A binder to this site on the ferrous iron transporter FeoA-like domain-containing protein from Clostridia faces a mixed chemical surface. A helix sets hydrophobic side chains beside acidic ones, while the neighboring strands present nonpolar groups, an arginine and polar backbone. Covering the nonpolar parts is rewarding, but polar groups buried along with them need partners to replace water. All structures and outcomes here come from computation, and none has been measured experimentally.

Target sequence: MQALSTAAPGKVYTIKWMFGLPEVLDIIRNCQIEEGSEIRVFEKFNGGLIIGNKHKRIAISDDAAARIQV

Starting antibody Fv: VH: EVQLVESGGGLVQPGGSLRLSCAASGFSFYDVSMNWVRQAPGKGLEWVGEIRSKLDSYTTHYAESVKGRFTISRDDSKNSLYLQMNSLKTEDTAVYYCARLYRSNPRYFTLAGGMDPWGQGTTVTVSS VL: DIVMTQTPLSLSVTPGQPASISCKSSQSLLLKVSMTGLNWVLQKPGQSPQRLIYEVSNRSSGVPDRFSGSGSGTDFTLKISRVEAEDVGVYYCMQYKGPVTFGQGTKLEIK

The two are predicted to dock like this:
Amino acid sequence: MQALSTAAPGKVYTIKWMFGLPEVLDIIRNCQIEEGSEIRVFEKFNGGLIIGNKHKRIAISDDAAARIQV
Amino acid sequence: EVQLVESGGGLVQPGGSLRLSCAASGFSFYDVSMNWVRQAPGKGLEWVGEIRSKLDSYTTHYAESVKGRFTISRDDSKNSLYLQMNSLKTEDTAVYYCARLYRSNPRYFTLAGGMDPWGQGTTVTVSS
Amino acid sequence: DIVMTQTPLSLSVTPGQPASISCKSSQSLLLKVSMTGLNWVLQKPGQSPQRLIYEVSNRSSGVPDRFSGSGSGTDFTLKISRVEAEDVGVYYCMQYKGPVTFGQGTKLEIK
């Protein structure tokens, strides 16, 4: 189990836990990213990463990603 | 099912006022930016304005053509968006649509899905 | 404001032939690294607008694969590989990097 902020680009992970502000988590869940979901890490950039599935992508900050366990 | 339904359109004289409503269902309304877009008869789409989410402090933005005359508001407890139109002009005649937009927040996330869905529209006619 | 310029403004196409619509923005629409704030919107006759393509190239649910979007930065293209009668309507590009702006629209007709 590791924080999503430490995940490797190009890899697929299963979300274990998500913490944070309800409003932020709701947005992430609207991208079909929630506990039990598989997500791909598409890219990492200075300050965050791009994740998602074949239908939706979201760029999330290191701060938000550090509160998500995979 | 995600839905947006506009209401409150009608016939009004120049200089008059009208208030439009947009009822939202099927999604977390308080998380999103809500937008008004209008279309004059036979013309293209024109953005009217936006009210952002609670996370973005409910800030509003308006097209120059309506600034000072139109006011956008929302009531998150009722999943409702409003457009107060004052000092109406004949050029405000249009079908008015509401539309959902997920706005990026630089501290937390960037989104690329854009504007979806759109409502069915409500017609405003400003005529003597 | 970011100005969106569409060409052509009108397009008359024989069924089964391809169509191509250009959209140019006055500024880059890059939101983040590889994420770009561009939609294509279709308004069929008598209907409300609907999102056709998001983030340059991703088809909305139910959109046939004969529709494809491409481009980056300031230059974007919507292509229809084989136009069908149901494709008639007005196509708009729009940006959501800043306050929303639309292109002028491209009316697609069957000849």

Binder residues carry H: for the heavy chain or L: for the light chain and are numbered sequentially along each; residues without a prefix belong to the target. In the starting design, CDR-H3 pairs its backbone with Ala59 and Ser61 and lays side chains against Leu21, Val24, Ile27 and Ile58. CDR-H1 meets the helix, and CDR-L1 covers the strands around Phe45 and Ile50. Each mutant is made from and compared with the working design, the best variant up to that point.

The first mutant combines H:Ser28 to Ile, H:Arg107 to His and L:Ser34 to Asn, and is predicted to bind worse. Originally, H:Ser28 grazes Asp26, H:Arg107 forms a salt bridge with Asp63, and L:Ser34 hydrogen bonds to Glu43 and Arg57. A mostly neutral histidine could forfeit the salt bridge, but the mutant has no reliably modelled pose and the three effects cannot be separated.

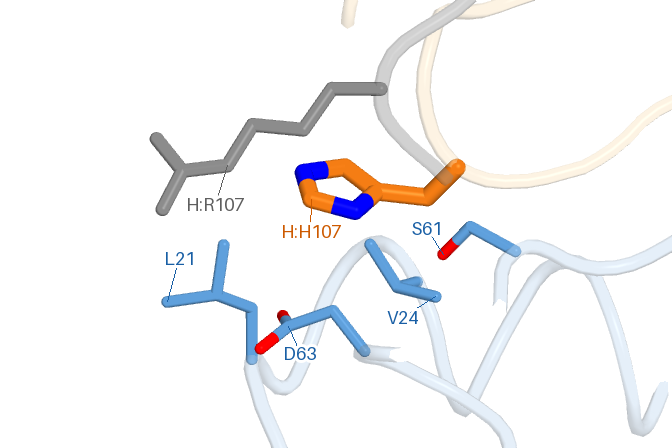
H:Arg107 to His near Val24, Ser61 and Asp63, with the old side chain in gray, the new one in orange and target residues in blue. The close-ups each come from a single predicted structure, whose polar contacts are dashed; some don't hold up in repeat predictions, and the text doesn't count them.

H:Phe109 to Lys is predicted to be severely damaging. This CDR-H3 phenylalanine rests against Val24, Ile27 and Ile58, bridging helix and strand. The lysine variant cannot be placed with confidence, plausibly because it brings a charge into a hydrophobic patch.

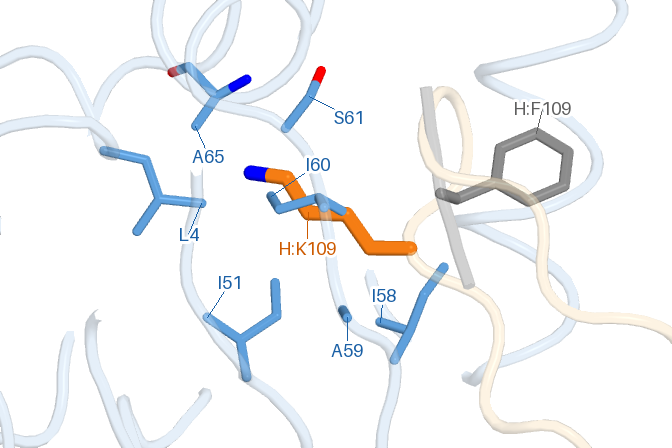
H:Phe109 to Lys, overlaid on the earlier pose, near Ile51, Ile58 and Ile60.

For H:Tyr30 to Arg, H:Thr110 to Ile and L:Met35 to Ile together, the predicted effect is negative. The tyrosine touches Glu23 and hydrogen bonds to Asp26, the threonine pairs backbones with Ala59, and the methionine lies over Ile50, Ile58 and Ala59. Three loops change at once and the new arrangement is uncertain, so no single substitution can be blamed.

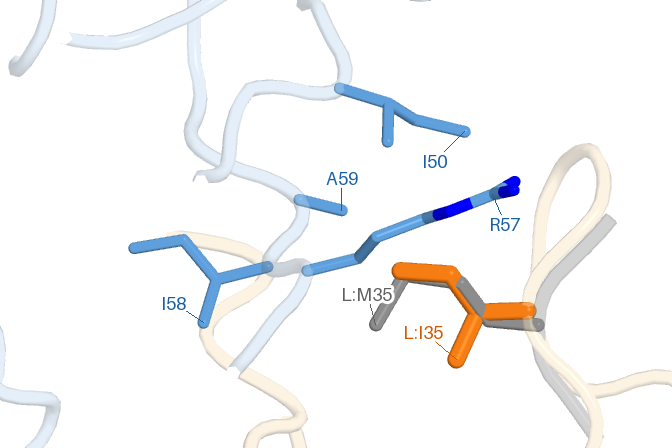
L:Met35 to Ile beside Ile50, Arg57, Ile58 and Ala59.

H:Tyr108 to Gln is computed to be strongly unfavorable. In CDR-H3, the tyrosine covers Leu21 and Val24 while its backbone bonds to that of Ser61. Glutamine could make the same backbone bond, yet no dependable pose emerges, which suggests that the ring helps hold the loop in place.

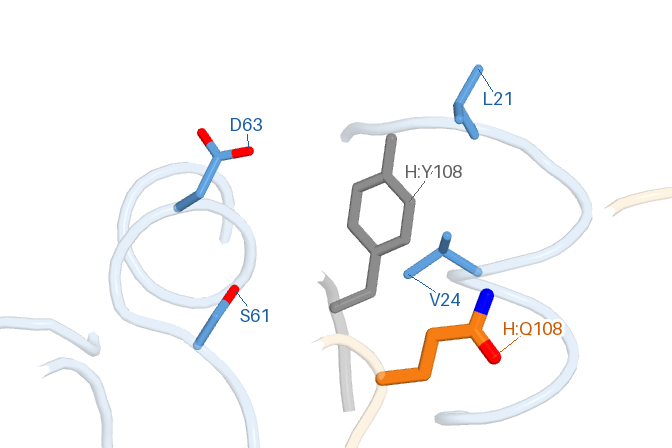
H:Tyr108 to Gln, overlaid on the earlier pose, with Leu21, Val24, Ser61 and Asp63.

With H:Lys54 to Arg, the antibody is predicted to bind far better. The CDR-H2 lysine has no consistent target contact, whereas arginine forms a salt bridge with Glu23. Since the charge is unchanged, the gain probably reflects the longer reach of arginine and the fit of its flat guanidinium group to a carboxylate. This mutant becomes the working design.

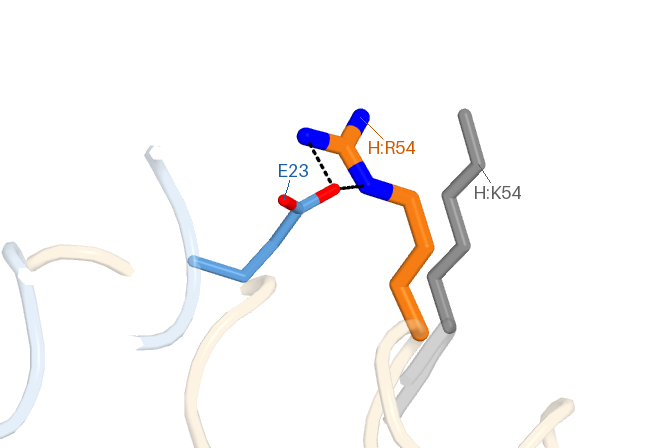
H:Lys54 to Arg beside Glu23.

H:Thr110 to Ile, now on its own, is predicted to be very harmful. Threonine contacts Ala59 through a backbone hydrogen bond that isoleucine could also make, and the mutant's pose is unresolved, so the contacts do not explain the loss. The hydroxyl or smaller size of threonine may help the loop lie along the strand.

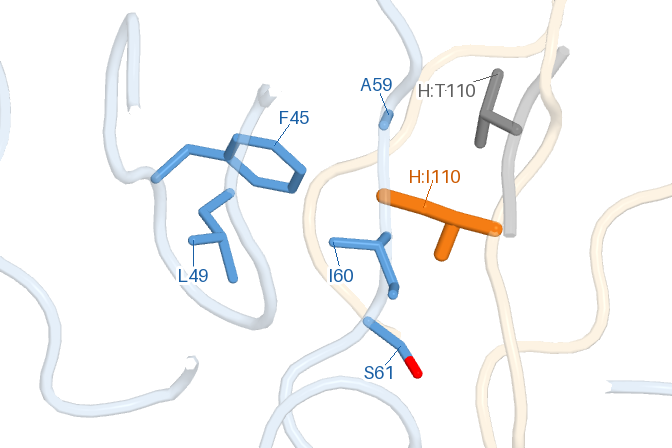
H:Thr110 to Ile near Phe45, Ala59, Ile60 and Ser61.

Combining H:Ser28 to Gly, H:Tyr108 to His and H:Phe109 to Tyr has a strongly negative predicted effect. The serine only brushes Asp26, but the two rings together cover Leu21, Val24, Ile27 and Ile58. Making both more polar is a likely cause, although the substitutions are not separated and there is no trustworthy complex to inspect.

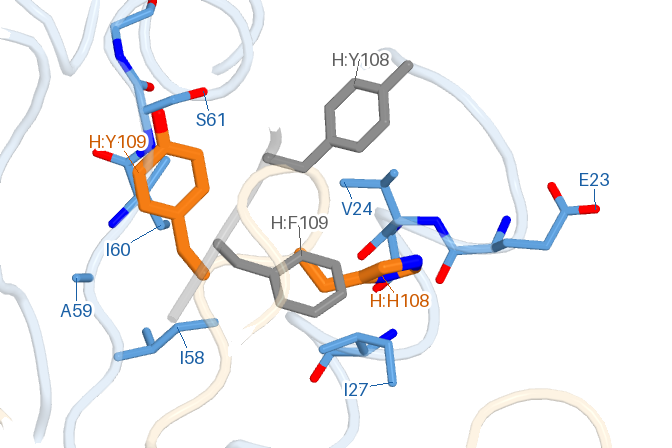
H:Phe109 to Tyr and H:Tyr108 to His, overlaid on the earlier pose, near Val24, Ile27, Ile58 and Ser61.

The light-chain set of L:Val33 to Pro, L:Met35 to Leu and L:Tyr96 to Gly is predicted to be highly damaging. The valine touches Phe45, the methionine spans Ile50 and Arg57 through Ala59, and the CDR-L3 tyrosine makes no persistent target contact. The mutant has no well-defined placement. Proline might distort CDR-L1, leucine might fit less well, or glycine might remove support within the antibody.

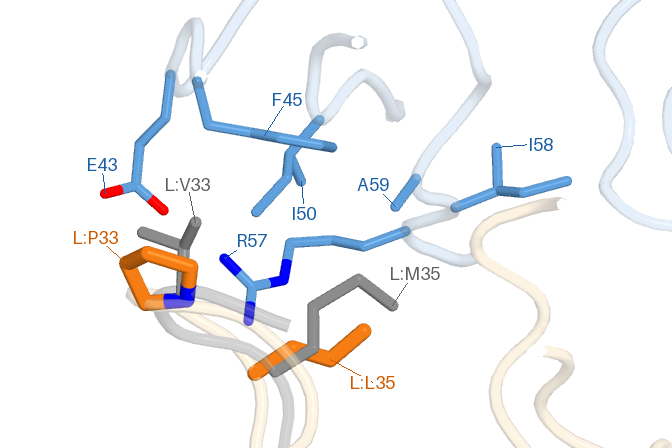
L:Met35 to Leu and L:Val33 to Pro, overlaid on the earlier pose, near Phe45, Ile50 and Ala59.

H:Leu111 to Tyr yields a mutant predicted to bind much worse. This CDR-H3 leucine sits against Ile27 and Ile58. No reliable pose is obtained with tyrosine, whose longer, rigid, hydroxyl-bearing side chain may not suit the space between them.

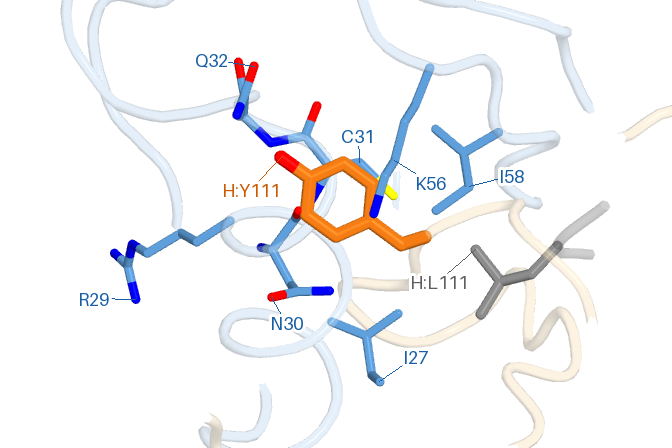
H:Leu111 to Tyr, overlaid on the earlier pose, near Ile27, Asn30, Cys31 and Ile58.

L:Met35 to Phe is computed to be favorable. Phenylalanine meets the same residues as methionine, namely Ile50, Arg57, Ile58 and Ala59, and a flat, less flexible side chain may cover this strand surface more efficiently. The gain comes despite lost hydrogen bonds from L:Ser34 to Glu43 and from L:Tyr54 to the His55 backbone. L:Phe35 joins H:Arg54 in the working design.

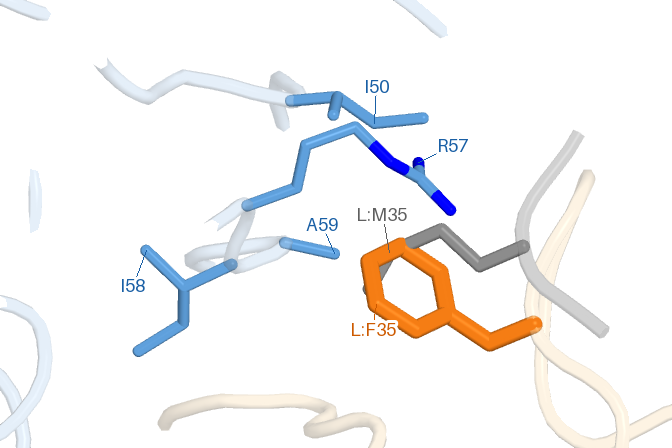
L:Met35 to Phe beside Ile50, Arg57, Ile58 and Ala59.

The predicted effect of L:Val33 to Thr is sharply negative. In the working design, valine contacts both Phe45 and Ile50, while the threonine variant cannot be positioned reliably. The two side chains have nearly the same shape, so the likely problem is a hydroxyl replacing a methyl group against nonpolar neighbors.

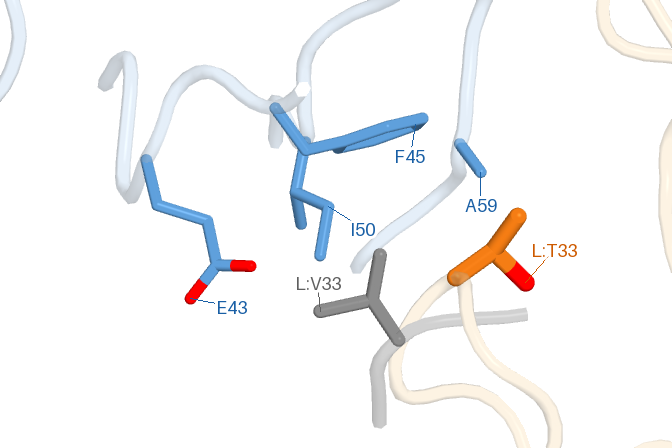
L:Val33 to Thr with Glu43, Phe45, Ile50 and Ala59.

Together, H:Tyr30 to Arg, H:Asp31 to Ser and L:Val33 to Trp are predicted to be advantageous. Arginine replaces the tyrosine's Glu23 contact and Asp26 hydrogen bond with a salt bridge to Asp26. Serine removes a negative charge near that same aspartate and touches Glu23 and Ile27. Tryptophan keeps Phe45, gives up Ile50 and extends over Gly47, Ala59, Ile60 and Ser61.

Elsewhere, H:Ser28 gains a hydrogen bond to Asp26 and H:Tyr102 settles against Asn30, while H:Arg54 loses its salt bridge and L:Lys32 leaves Phe45. Better charge matching and broader coverage may both contribute, but this mutant cannot apportion the credit. All three substitutions are carried forward.

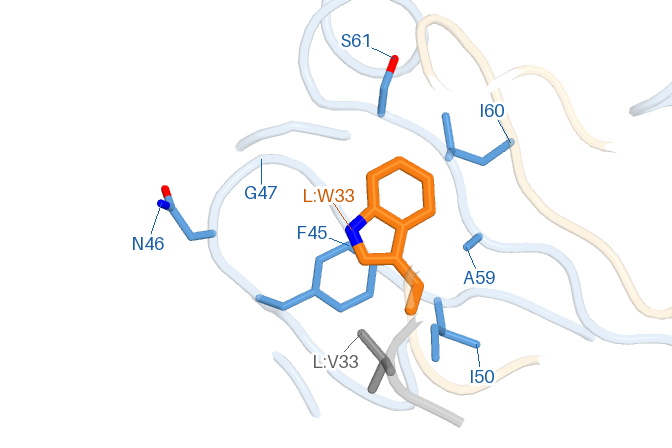
L:Val33 to Trp near Phe45, Gly47, Ala59, Ile60 and Ser61.

H:Phe109 to His is predicted to be markedly harmful. Histidine retains contact with Ile27 but loses Val24 and Ile58, and the return of the salt bridge between H:Arg54 and Glu23 does not compensate. As with lysine here, the result points to a need for a large nonpolar surface, which a smaller, polar ring does not supply.

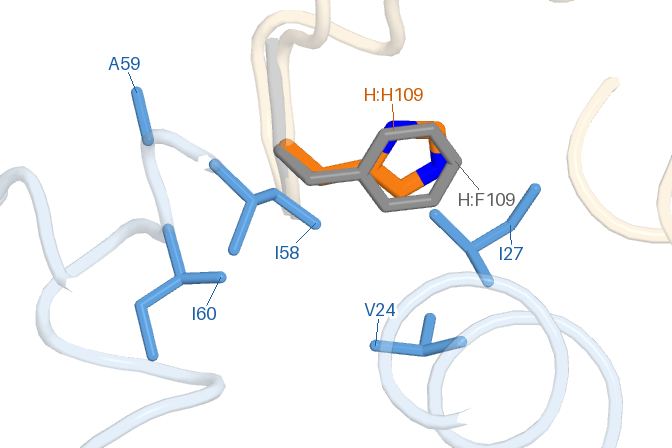
H:Phe109 to His near Val24, Ile27 and Ile58.

H:Leu111 to Lys is computed to be highly unfavorable. Leucine now makes only light contact with Ile27, Arg57 and Ile58. Lysine hydrogen bonds to Asn30 and touches Cys31 and Ile58, and the H:Arg54 salt bridge reappears, so the contacts alone do not account for the loss. The cost of partly burying a charge may outweigh them, and the result with tyrosine is also consistent with a preference for a compact nonpolar residue.

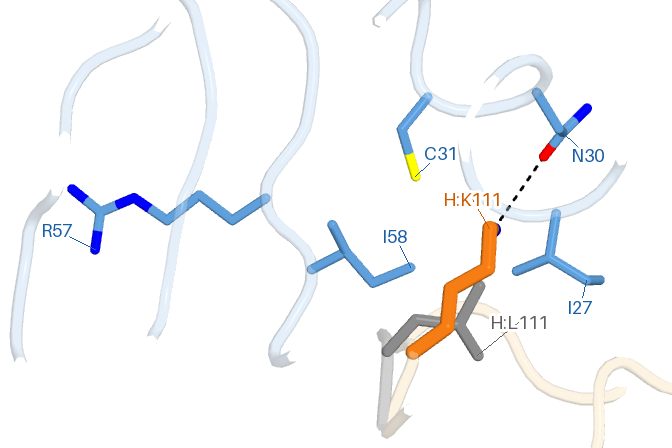
H:Leu111 to Lys with Ile27, Asn30, Cys31, Arg57 and Ile58.

A mutant carrying H:Ser31 to Phe, H:Arg107 to Lys and L:Phe35 to Met is predicted to bind far worse. Beforehand, the serine lies against Glu23 and Ile27, the arginine has a backbone hydrogen bond with Ser61, and the phenylalanine skims Ile50 and Arg57 through Ala59. The new contacts cannot be assigned. Methionine undoes an earlier gain and a bulky H:Phe31 might crowd the helix, but neither effect is isolated here.

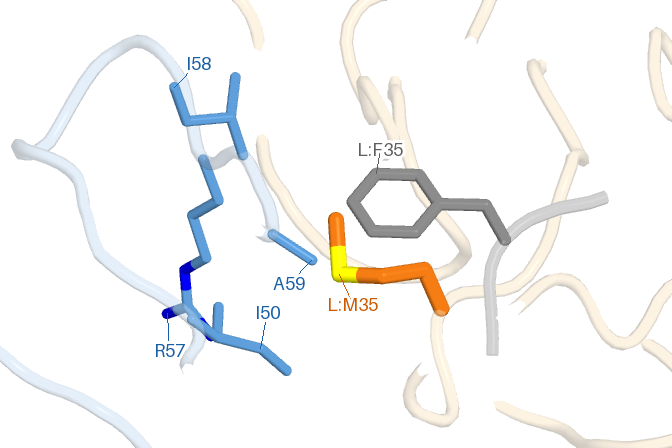
L:Phe35 to Met beside Ile50, Arg57, Ile58 and Ala59.

In CDR-H2, H:Leu55 to Trp is predicted to be very damaging. Leucine contacts Glu23 and Val24, whereas tryptophan shifts to Pro22 and Glu23. Nearby, H:Ser28 loses its hold on Asp26, and H:Ser31 leaves Glu23 and hydrogen bonds to Asn30. The large ring appears to sacrifice a hydrophobic contact and disturb how CDR-H1 sits on the helix.

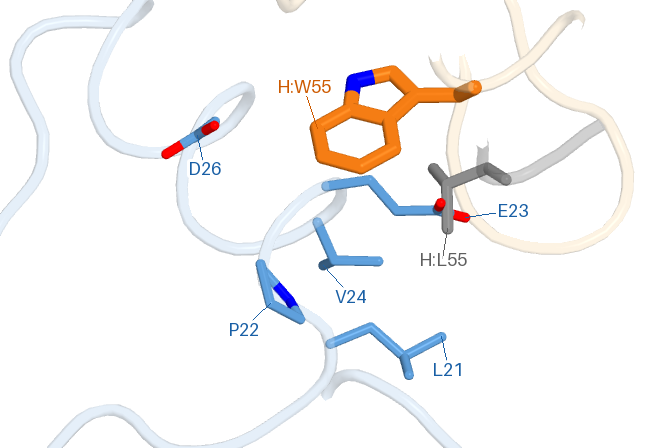
H:Leu55 to Trp near Pro22, Glu23, Val24 and Asp26.

For H:Ser31 to Asp, which restores the starting residue, the predicted effect is negative. Aspartate keeps the Ile27 contact and adds a hydrogen bond to Asn30, but puts a like charge close to Asp26. H:Ser28 loses Asp26, and Ile27 exchanges contact with H:Tyr102 for H:Leu55. This single substitution shows that serine contributes in the working design, probably by avoiding charge repulsion.

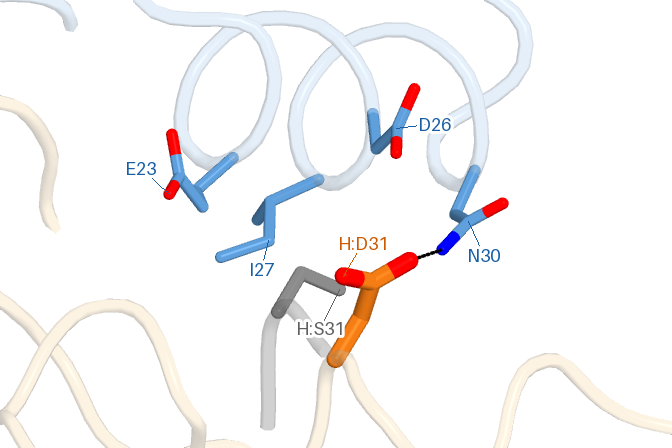
H:Ser31 to Asp with Glu23, Asp26, Ile27 and Asn30.

The combination of H:Phe109 to Lys, L:Trp33 to Val and L:Phe35 to Met is computed to be strongly unfavorable. It strips aromatic rings from the Val24, Ile27 and Ile58 patch, from the surface around Phe45 and from beside Ile50, and leaves no credible pose. The lysine, already very damaging alone in the starting design, could explain much of the loss.

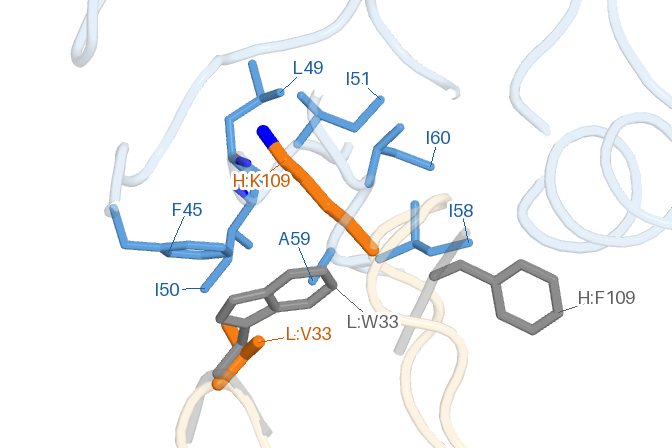
L:Trp33 to Val and H:Phe109 to Lys, overlaid on the earlier pose, near Phe45, Ile50, Ile58 and Ile60.

The best design overall carries H:Tyr30 to Arg, H:Asp31 to Ser, H:Lys54 to Arg, L:Val33 to Trp and L:Met35 to Phe. It is predicted to bind far better than the starting design, and its interface is modelled with confidence.

Final sequence: VH: EVQLVESGGGLVQPGGSLRLSCAASGFSFRSVSMNWVRQAPGKGLEWVGEIRSRLDSYTTHYAESVKGRFTISRDDSKNSLYLQMNSLKTEDTAVYYCARLYRSNPRYFTLAGGMDPWGQGTTVTVSS VL: DIVMTQTPLSLSVTPGQPASISCKSSQSLLLKWSFTGLNWVLQKPGQSPQRLIYEVSNRSSGVPDRFSGSGSGTDFTLKISRVEAEDVGVYYCMQYKGPVTFGQGTKLEIK

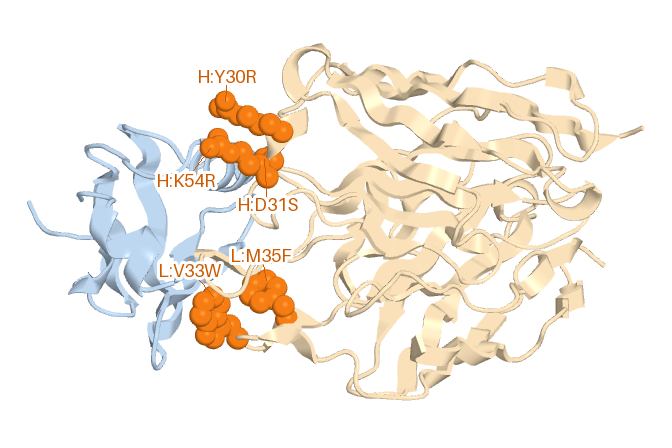
The whole final complex, with the target in pale blue, the binder in pale orange and side chains that differ from the start as orange spheres.

Against this target, the predictions favor a CDR-H3 that pairs its backbone with Ala59 and Ser61 while covering the hydrophobic surface between helix and strand. H:Tyr108 supplies a ring over Leu21 and Val24, H:Phe109 a nonpolar ring across Val24, Ile27 and Ile58, and H:Leu111 a compact aliphatic neighbor, with threonine preferred to isoleucine at H:110. In CDR-L1, they favor phenylalanine over methionine at L:35 and a nonpolar residue at L:33 facing Phe45. Tryptophan fills that role in the best design, although its benefit is never tested alone.

Along the acidic helix, the predictions favor arginine over lysine at H:54, leucine over tryptophan at H:55, and neutral serine at H:31, accompanied by H:Arg30 opposite Asp26. They argue against negative charge near Asp26, polar or charged groups at H:109, H:111 and L:33, and large rings in place of either leucine. An added salt bridge or hydrogen bond is not sufficient by itself: H:Arg54 simply rests against Glu23 in the best design, and mutants that regain its salt bridge while making the hydrophobic center more polar are predicted to bind far worse.